The starting design was a nanobody (VHH) directed at a DUF1876 domain-containing protein from Actinomycetes, and the prediction could not place it on that target with any confidence. All structures and binding outcomes here were computed, and none was tested by experiment. Residues are numbered sequentially along each chain, without an antibody numbering scheme.

Target sequence, possibly one domain of the protein: MWDAEISITESGDEARAEARLRGKEGGQMVGQGTARRNPADENVPAIGDELAAARALSDLSHQLLQRAAHDIEVHTAKPVERLHP

Starting nanobody: EVQLVESGGGVVQPGRSLRLSCAASGFSIFLYPMHWVRQAPGKGLEWIGWINLLGSTNYNPSLKSLVTISRDDSTNTLYLQMNSLRAEDTAIYYCARDDDGIYGGSPAYWGKGTLVTVSS

Folding the sequences together gives this model.
């Protein structure tokens, strides 16, 4: 079983999110994302949280893809073409 | 790891057009406002414009008629189209990622730049 959690914290003008993924063998990957509130965003506080979370999830997804490409290369002994988002 | 790699620079004749590319890796460009900035020899940084998460662009008024910023989310690439190039457009051109909200603020992560020389 794999578990995923996301935490979002706010400090000053900044929202910070961590997306954590833990696999069966206890390995953990953490995606991170931030969003800083500017005057145009100020009257919708949840946008910062949502954007930070989206950025954290995107970062985690990218790390997973890179890991999968590496595991394929090791298993097949062949280079894997660089993966793109 | 976040990387931005500009390309497409080189020597170009006055009056010609040129398209620069900025290949992004380690993040998805549709999640961040993206900027183009240039620095002419011996000069300070000059902001060219940006594209926000919604695809809307905003340009330096002095350059607005000469430049167009676009992106291709499927290739994670930012573009700068420049038309009617002049000698004063000779500069190092940088792309940069903005970590602020939807509408952007200031660049936070910069590429290494690509040189454009406008010369006969």
């Amino acid at each position: 079983m794999w578990d995923a959690e996301i935490s979002i914290t706010e400090s000053g003008d900044e929202a910070r999110a961590e997306a954590r993924l833990r696999g069966k063998e206890g390995g953990q990957m953490v995606g991170q994302g931030t969003a800083r509130r500017n005057p145009a965003d100020e009257n919708v506080p949840a946008i910062g949280d949502e954007l930070a979370a989206a950025r954290a999830l995107s970062d985690l997804s990218h790390q997973l893809l890179q890991r999968a490409a590496h595991d394929i290369e090791v298993h097949t002994a062949k280079p894997v073409e660089r993966l793109h988002p | 790891e976040v990387q931005l790699v500009e390309s497409g620079g080189g020597v170009v004749q006055p009056g010609r057009s040129l398209r620069l590319s900025c290949a992004a890796s380690g993040f998805s460009i549709f999640l961040y406002p993206m900027h183009w900035v240039r620095q002419a020899p011996g000069k300070g940084l000059e902001w060219i414009g940006w594209i926000n998460l919604l695809g809307s662009t905003n340009y330096n008024p002095s350059l607005k008629s000469l430049v167009t910023i676009s992106r291709d989310d499927s290739t994670n690439t930012l573009y700068l189209q420049m038309n009617s190039l002049r000698a004063e457009d000779t500069a190092i051109y940088y792309c940069a990622r903005d970590d602020d909200g939807i509408y952007g603020g200031s660049p936070a992560y910069w590429g290494k730049g690509t040189l454009v020389t406008v010369s006969s």

Each candidate was made from the best design so far, called the parent sequence. The first carried G105A in the nanobody's CDR3 loop, and computed binding stayed about level. With or without the added methyl group, the nanobody had no reliable position on the target, so the parent sequence was kept.

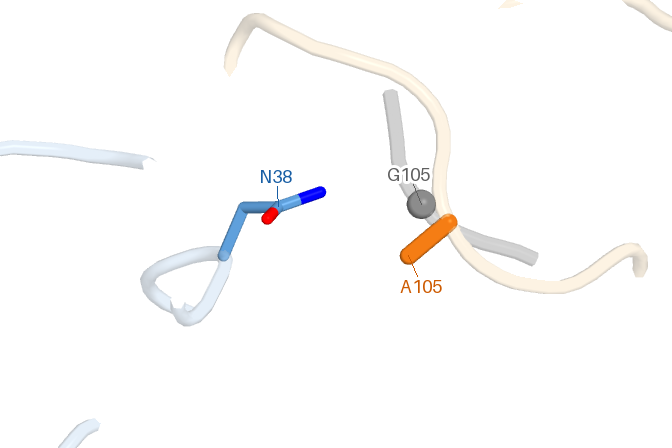
G105A is shown with target N38, with the old side chain in gray, the new one in orange and the target in blue. The close-ups each come from a single predicted structure, whose polar contacts are dashed; a bond that most other predictions lack is treated as absent in the text.

Y103H, also in CDR3, was predicted to stabilize the complex. The nanobody now settled against a target loop: the backbone of H103 hydrogen-bonded to target N38 and D41, while its side chain rested against A40 and hydrogen-bonded to D41. A compact ring with a donor nitrogen plausibly suited this acidic spot better than the longer tyrosine. H103 entered the parent sequence.

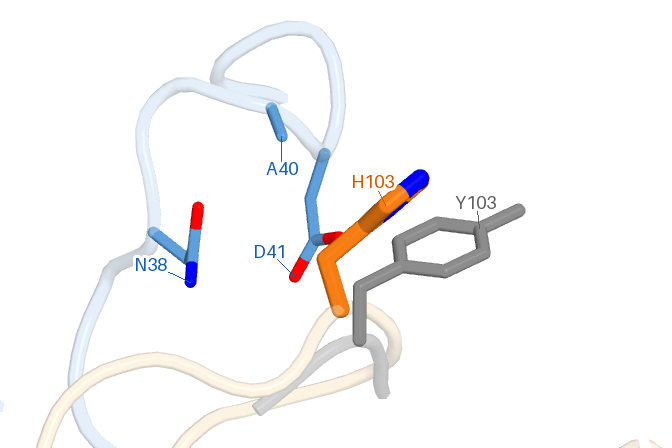
Y103H is shown with target N38, A40 and D41.

With H103L, predicted affinity decreased. Leucine has no side-chain donor to replace the histidine's bond to target D41, which may be why the nanobody no longer had a well-defined placement. Histidine stayed.

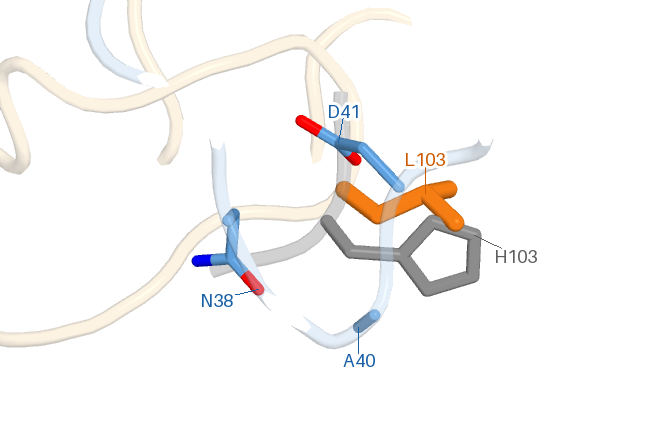
H103L appears alongside target N38, A40 and D41.

The next candidate combined Y32M and P33A in CDR1 with G105A, and it came out far behind in the prediction. Binder Y32 had packed against R55 on a target helix, while P33 had grazed that arginine and G105 had grazed target N38. No dependable arrangement remained. Losing the aromatic ring or the proline's rigidity could have mattered, but the effects could not be separated.

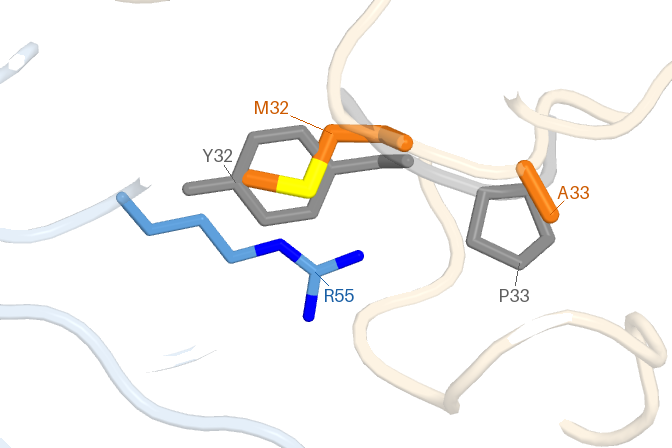
Y32M and P33A are drawn with target R55.

Computed binding went down with L31V. Binder L31 had both leaned on target R55 and hydrogen-bonded to it through the backbone, whereas the valine candidate could not be placed reliably. Valine is shorter and branches closer to the main chain, so it may have lacked the reach for that packing.

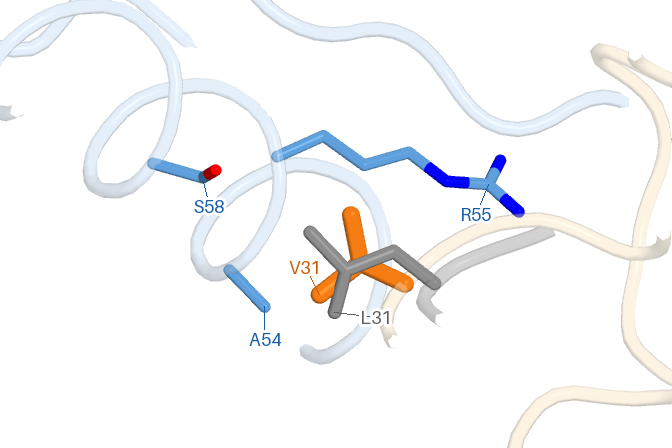
L31V is shown with target A54, R55 and S58.

D99N, D100S and G105A were then made together, and predicted affinity increased. Binder N99 kept the aspartate's backbone bonds to target R36 and R55 and added a hydrogen bond to target T34. Binder S100 kept its backbone bond to R55 but gave up the aspartate's contacts with target N38, which A105 still only brushed. Binder G101 also lost a backbone bond to target R36. The new T34 bond, or the removal of two negative charges from a loop that met target D41, may have outweighed these losses. All three changes were carried forward, with none individually credited.

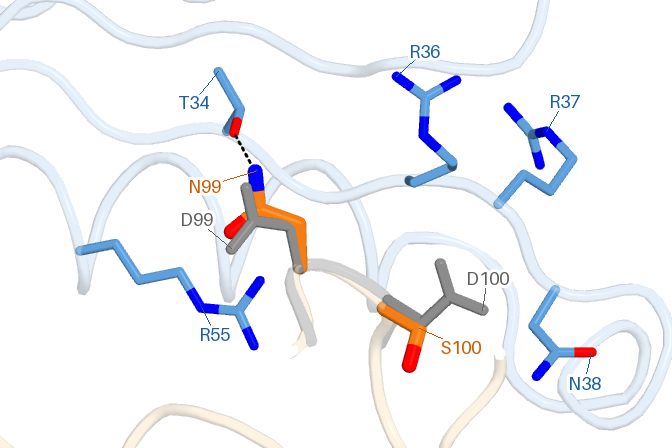
D99N and D100S appear with target T34, R36, R37, N38 and R55.

In this background, H103W was predicted to destabilize the complex greatly. Tryptophan retained the backbone bond to target N38 and the packing against A40, and even bonded to the A40 backbone, but both bonds to target D41 disappeared. Elsewhere, binder G101 regained its bond to target R36 while N99 lost its bond to target T34. The larger ring apparently traded valuable interactions for poorer ones.

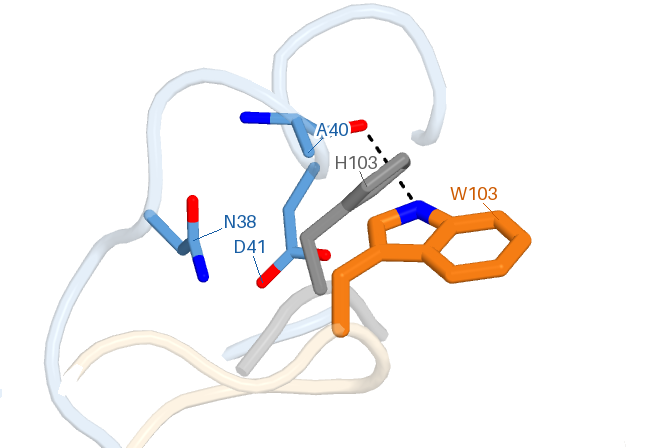
H103W is drawn with target N38, A40 and D41.

I102R sent computed binding sharply down. Binder I102 had lain against target D41 and V44, with a backbone bond to D41, and the arginine candidate found no clear seat. A nearby acid does not guarantee a salt bridge, and a long, charged side chain may have fitted this partly nonpolar patch badly.

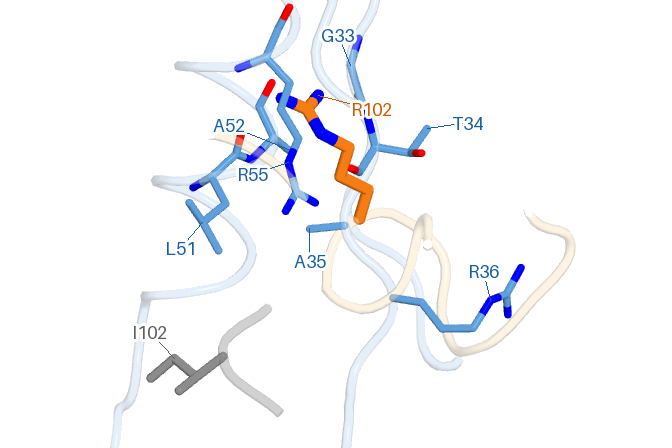
I102R, overlaid on the parent's pose, is shown with target T34, A35, R36, L51 and R55.

A candidate bearing N99E, S100I and I102Y fell far behind in the prediction. In the parent sequence these positions had bonded to target T34, R36, D41 and R55; afterward the placement was too uncertain to assign contacts. Renewed negative charge and added bulk were both possible causes.

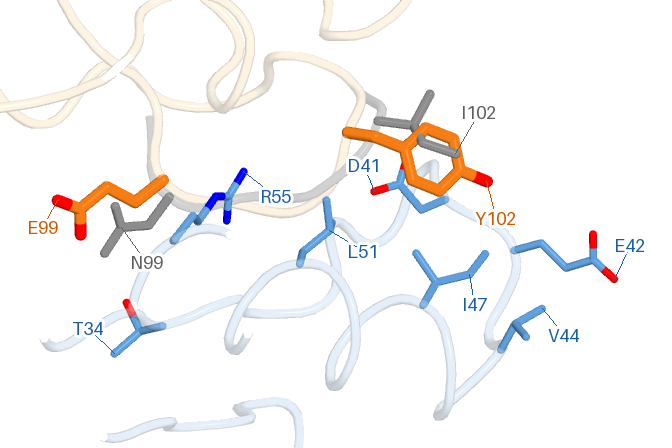
I102Y and N99E appear with target residues including T34, D41, V44 and R55.

F27Y, Y32W and I102T together lowered predicted affinity steeply. Binder F27 had only skimmed target H62, but Y32 had packed against target R55, and I102 against target D41 and V44. The new candidate had no trustworthy orientation. Enlarging the ring at 32 or making 102 polar could each have disturbed that packing.

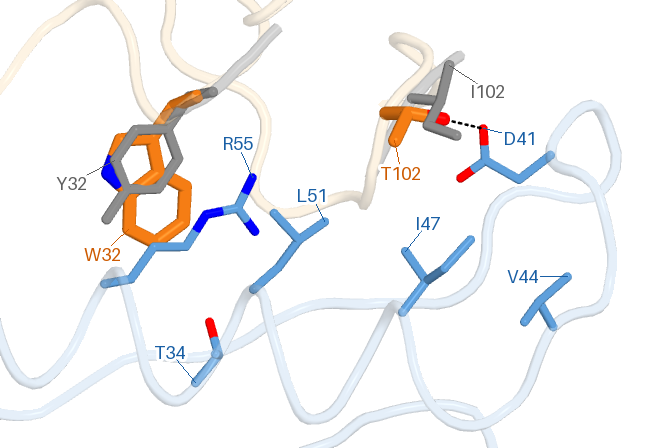
I102T and Y32W are shown with target residues including D41, V44, L51 and R55.

Combining Y32E, S100W and H103Y was predicted to destabilize the complex severely. The changes removed the ring beside target R55, put a bulky group where the binder's backbone met that arginine, and took away the histidine that bonded to target D41. No convincing placement survived, so any attraction between the glutamate and R55 was apparently insufficient to compensate.

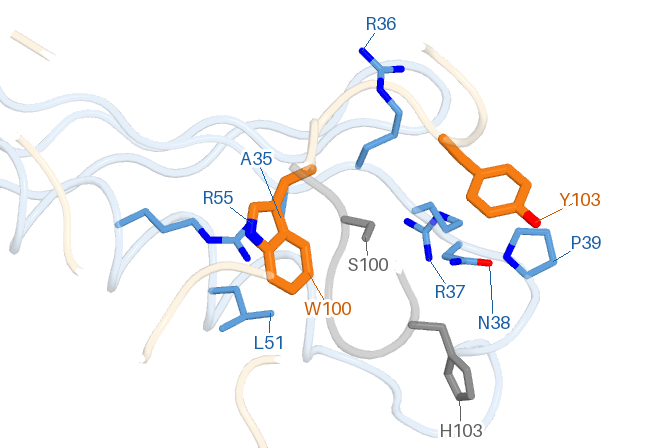
H103Y and S100W, laid onto the parent's pose, are drawn with target residues including R36, R37, N38 and R55.

With P33D, N99S and I102V, computed binding again dropped a long way, and the binding position became uncertain. Binder P33 had made little contact with target R55 but may have shaped CDR1. A serine at 99 may have been too short to reach target T34, and valine trimmed the side chain lying against target D41 and V44. The result did not single out any of them.

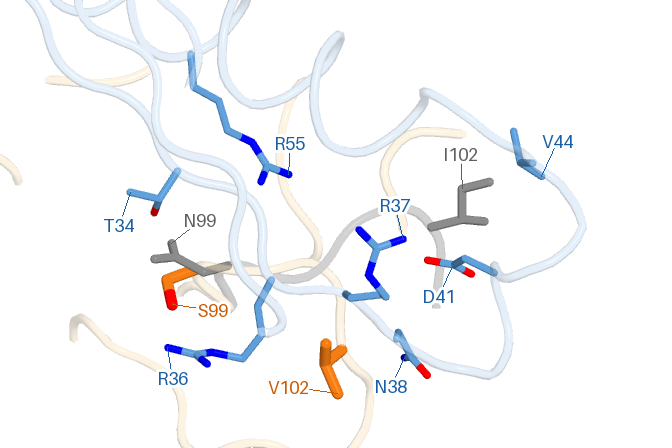
I102V and N99S, superposed on the parent's pose, appear with target residues including T34, R36, D41 and V44.

S100E alone caused a large decrease in predicted affinity. Binder S100 had bonded to target R55 through its backbone, and with glutamate the nanobody lost its defined placement. Even a residue that binds through its main chain can be sensitive to its side chain; here the added length, the charge or both may have been unwelcome.

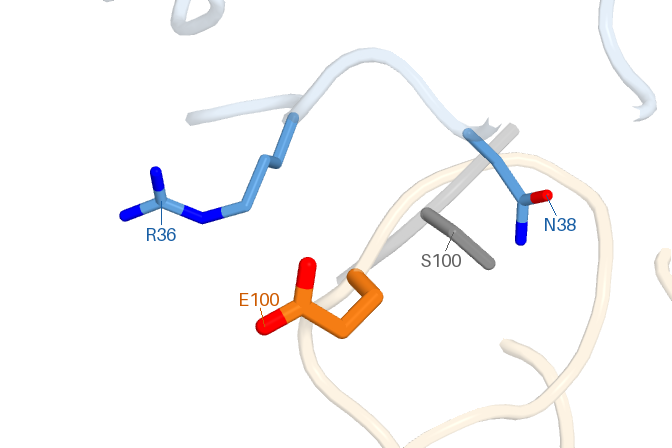
S100E is shown with target R36 and N38.

The candidate with L31H, S100R and G104N came out far behind in the prediction. Binder L31 had packed against target A54 and R55, both L31 and S100 had made backbone bonds to R55, and G104 had lightly touched target N38. None of this could be confirmed in the poorly placed candidate. An arginine so near the target's own arginines was one possible liability, and loss of the leucine another.

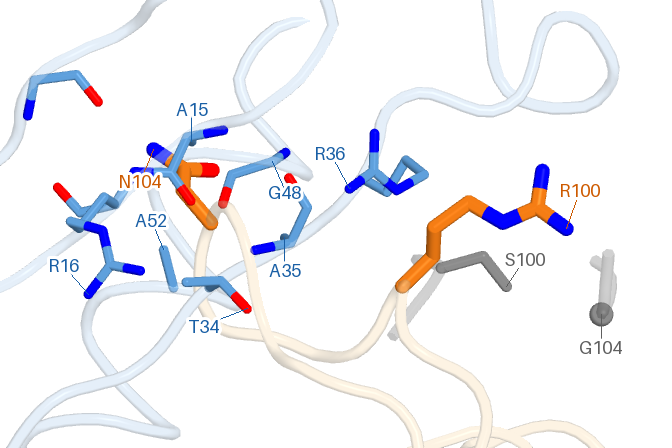
S100R and G104N, overlaid on the parent's pose, are shown with target residues including T34, A35 and R36.

G101Q raised predicted affinity. Binder G101 had made only glancing contact with target R36, D41, L51 and R55. Glutamine packed against target A35, R36 and R37 and against G48 and L51 on the helix, and it restored the backbone-to-backbone bond with R36. It appeared to fill space between strand and helix that glycine had left empty. Binder A105 now also packed against target N38, although I102 sat more loosely. Q101 joined the parent sequence.

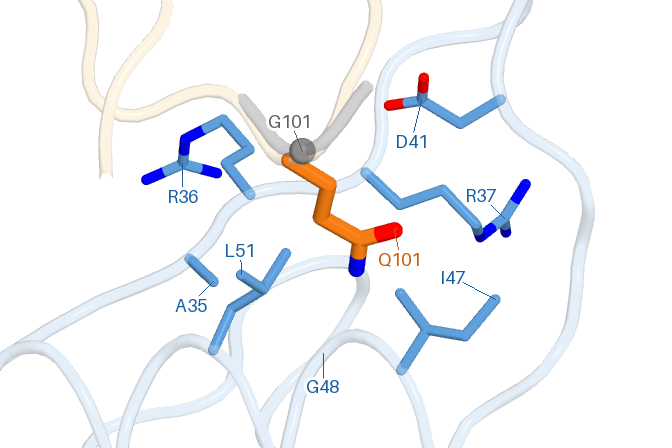
G101Q is drawn with target A35, R36, R37, D41, I47, G48 and L51.

G26T, S28T and I102V followed, and computed binding went up. Binder T28 hydrogen-bonded to target S58, which the serine had merely brushed, while T26 stayed at the fringe near target D59 and H62. Binder V102 made a backbone bond to target D41, which I102 had by then only grazed, and Q101 gained one to target R55. The three changes were carried forward as a set. I102V had earlier belonged to a losing candidate, a reminder that a group's result does not judge each member.

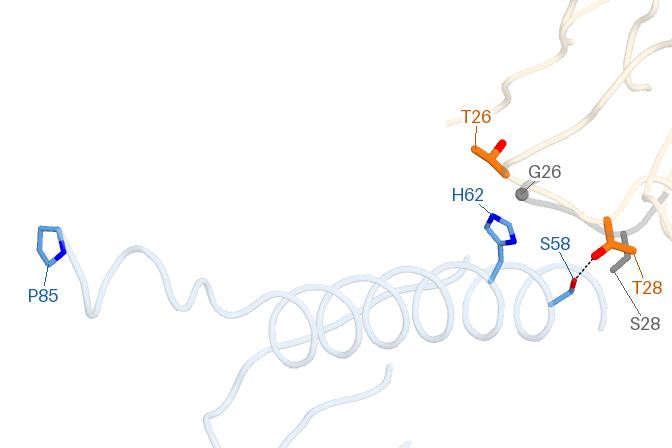
S28T and G26T appear with target S58, H62 and P85.

Y32L was predicted to destabilize the complex strongly. The tyrosine had rested against target R55, and with leucine the nanobody could no longer be positioned confidently. Aromatic rings can stack against arginine's flat, charged end, so this isolated change suggested that hydrophobicity alone was not enough at binder position 32.

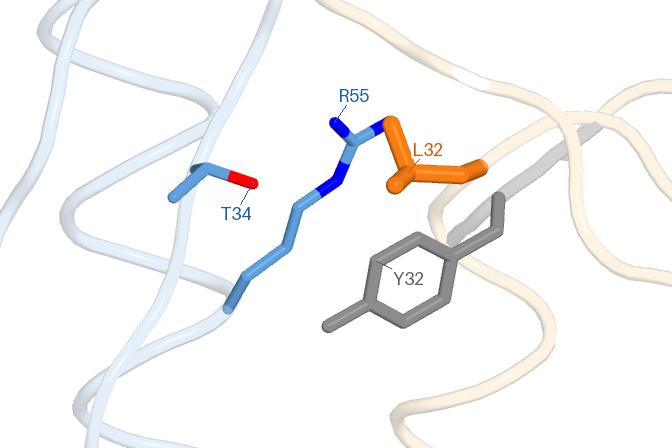
Y32L, laid onto the parent's pose, is shown with target T34 and R55.

S100T left predicted affinity essentially unchanged. Threonine kept the backbone bond to target R55 and added packing against target R36 and N38, while binder H103 and G104 gained contacts with N38. However, binder Q101 lost its bond to R55 and A105 lost its packing against N38. The gains and losses seemed to cancel, and serine was retained.

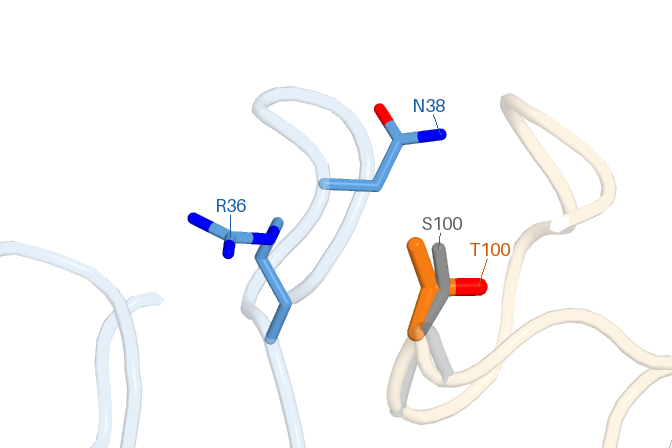
S100T is drawn with target R36 and N38.

The best design overall therefore carried G26T, S28T, D99N, D100S, G101Q, I102V, Y103H and G105A. It came out far ahead of the start in the prediction, with a modelled interface of moderate confidence.

Final nanobody: EVQLVESGGGVVQPGRSLRLSCAASTFTIFLYPMHWVRQAPGKGLEWIGWINLLGSTNYNPSLKSLVTISRDDSTNTLYLQMNSLRAEDTAIYYCARDNSQVHGASPAYWGKGTLVTVSS

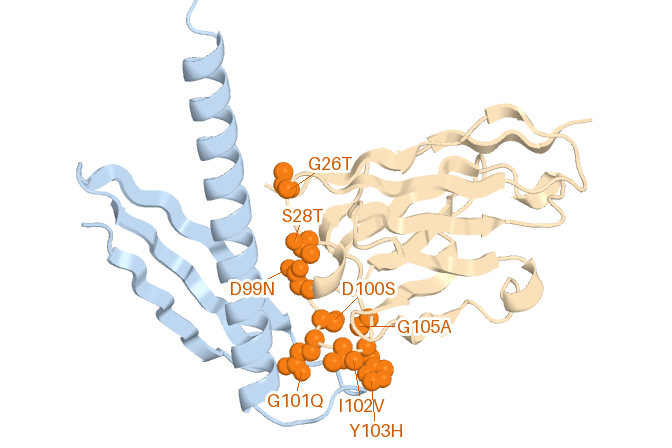
The final complex is shown with the target in pale blue, the binder in pale orange and the side chains that differ from the start as orange spheres.

The predictions favored a binder whose CDR3 followed the target's strand and loop from T34 to D41, while CDR1 and CDR3 together surrounded target R55. In CDR3, that meant a neutral amide at 99 bonding to target T34, a small serine or threonine at 100, a glutamine at 101 reaching between strand and helix, a compact nonpolar residue at 102, and a histidine at 103 bonding to target D41. In CDR1, it meant leucine at 31 and tyrosine at 32 against target R55, with threonine at 28 bonding to target S58. The preferences at 28 and 99, and for valine at 102, rested only on combined changes.

The predictions disfavored leucine or tryptophan at binder position 103, glutamate at 100, arginine at 102, a shorter side chain at 31 and loss of the ring at 32. Because many of the modelled hydrogen bonds came from the binder's backbone, the favored side chains seemed to be those that added local contacts while letting the main chain stay close to target R36, N38, D41 and R55.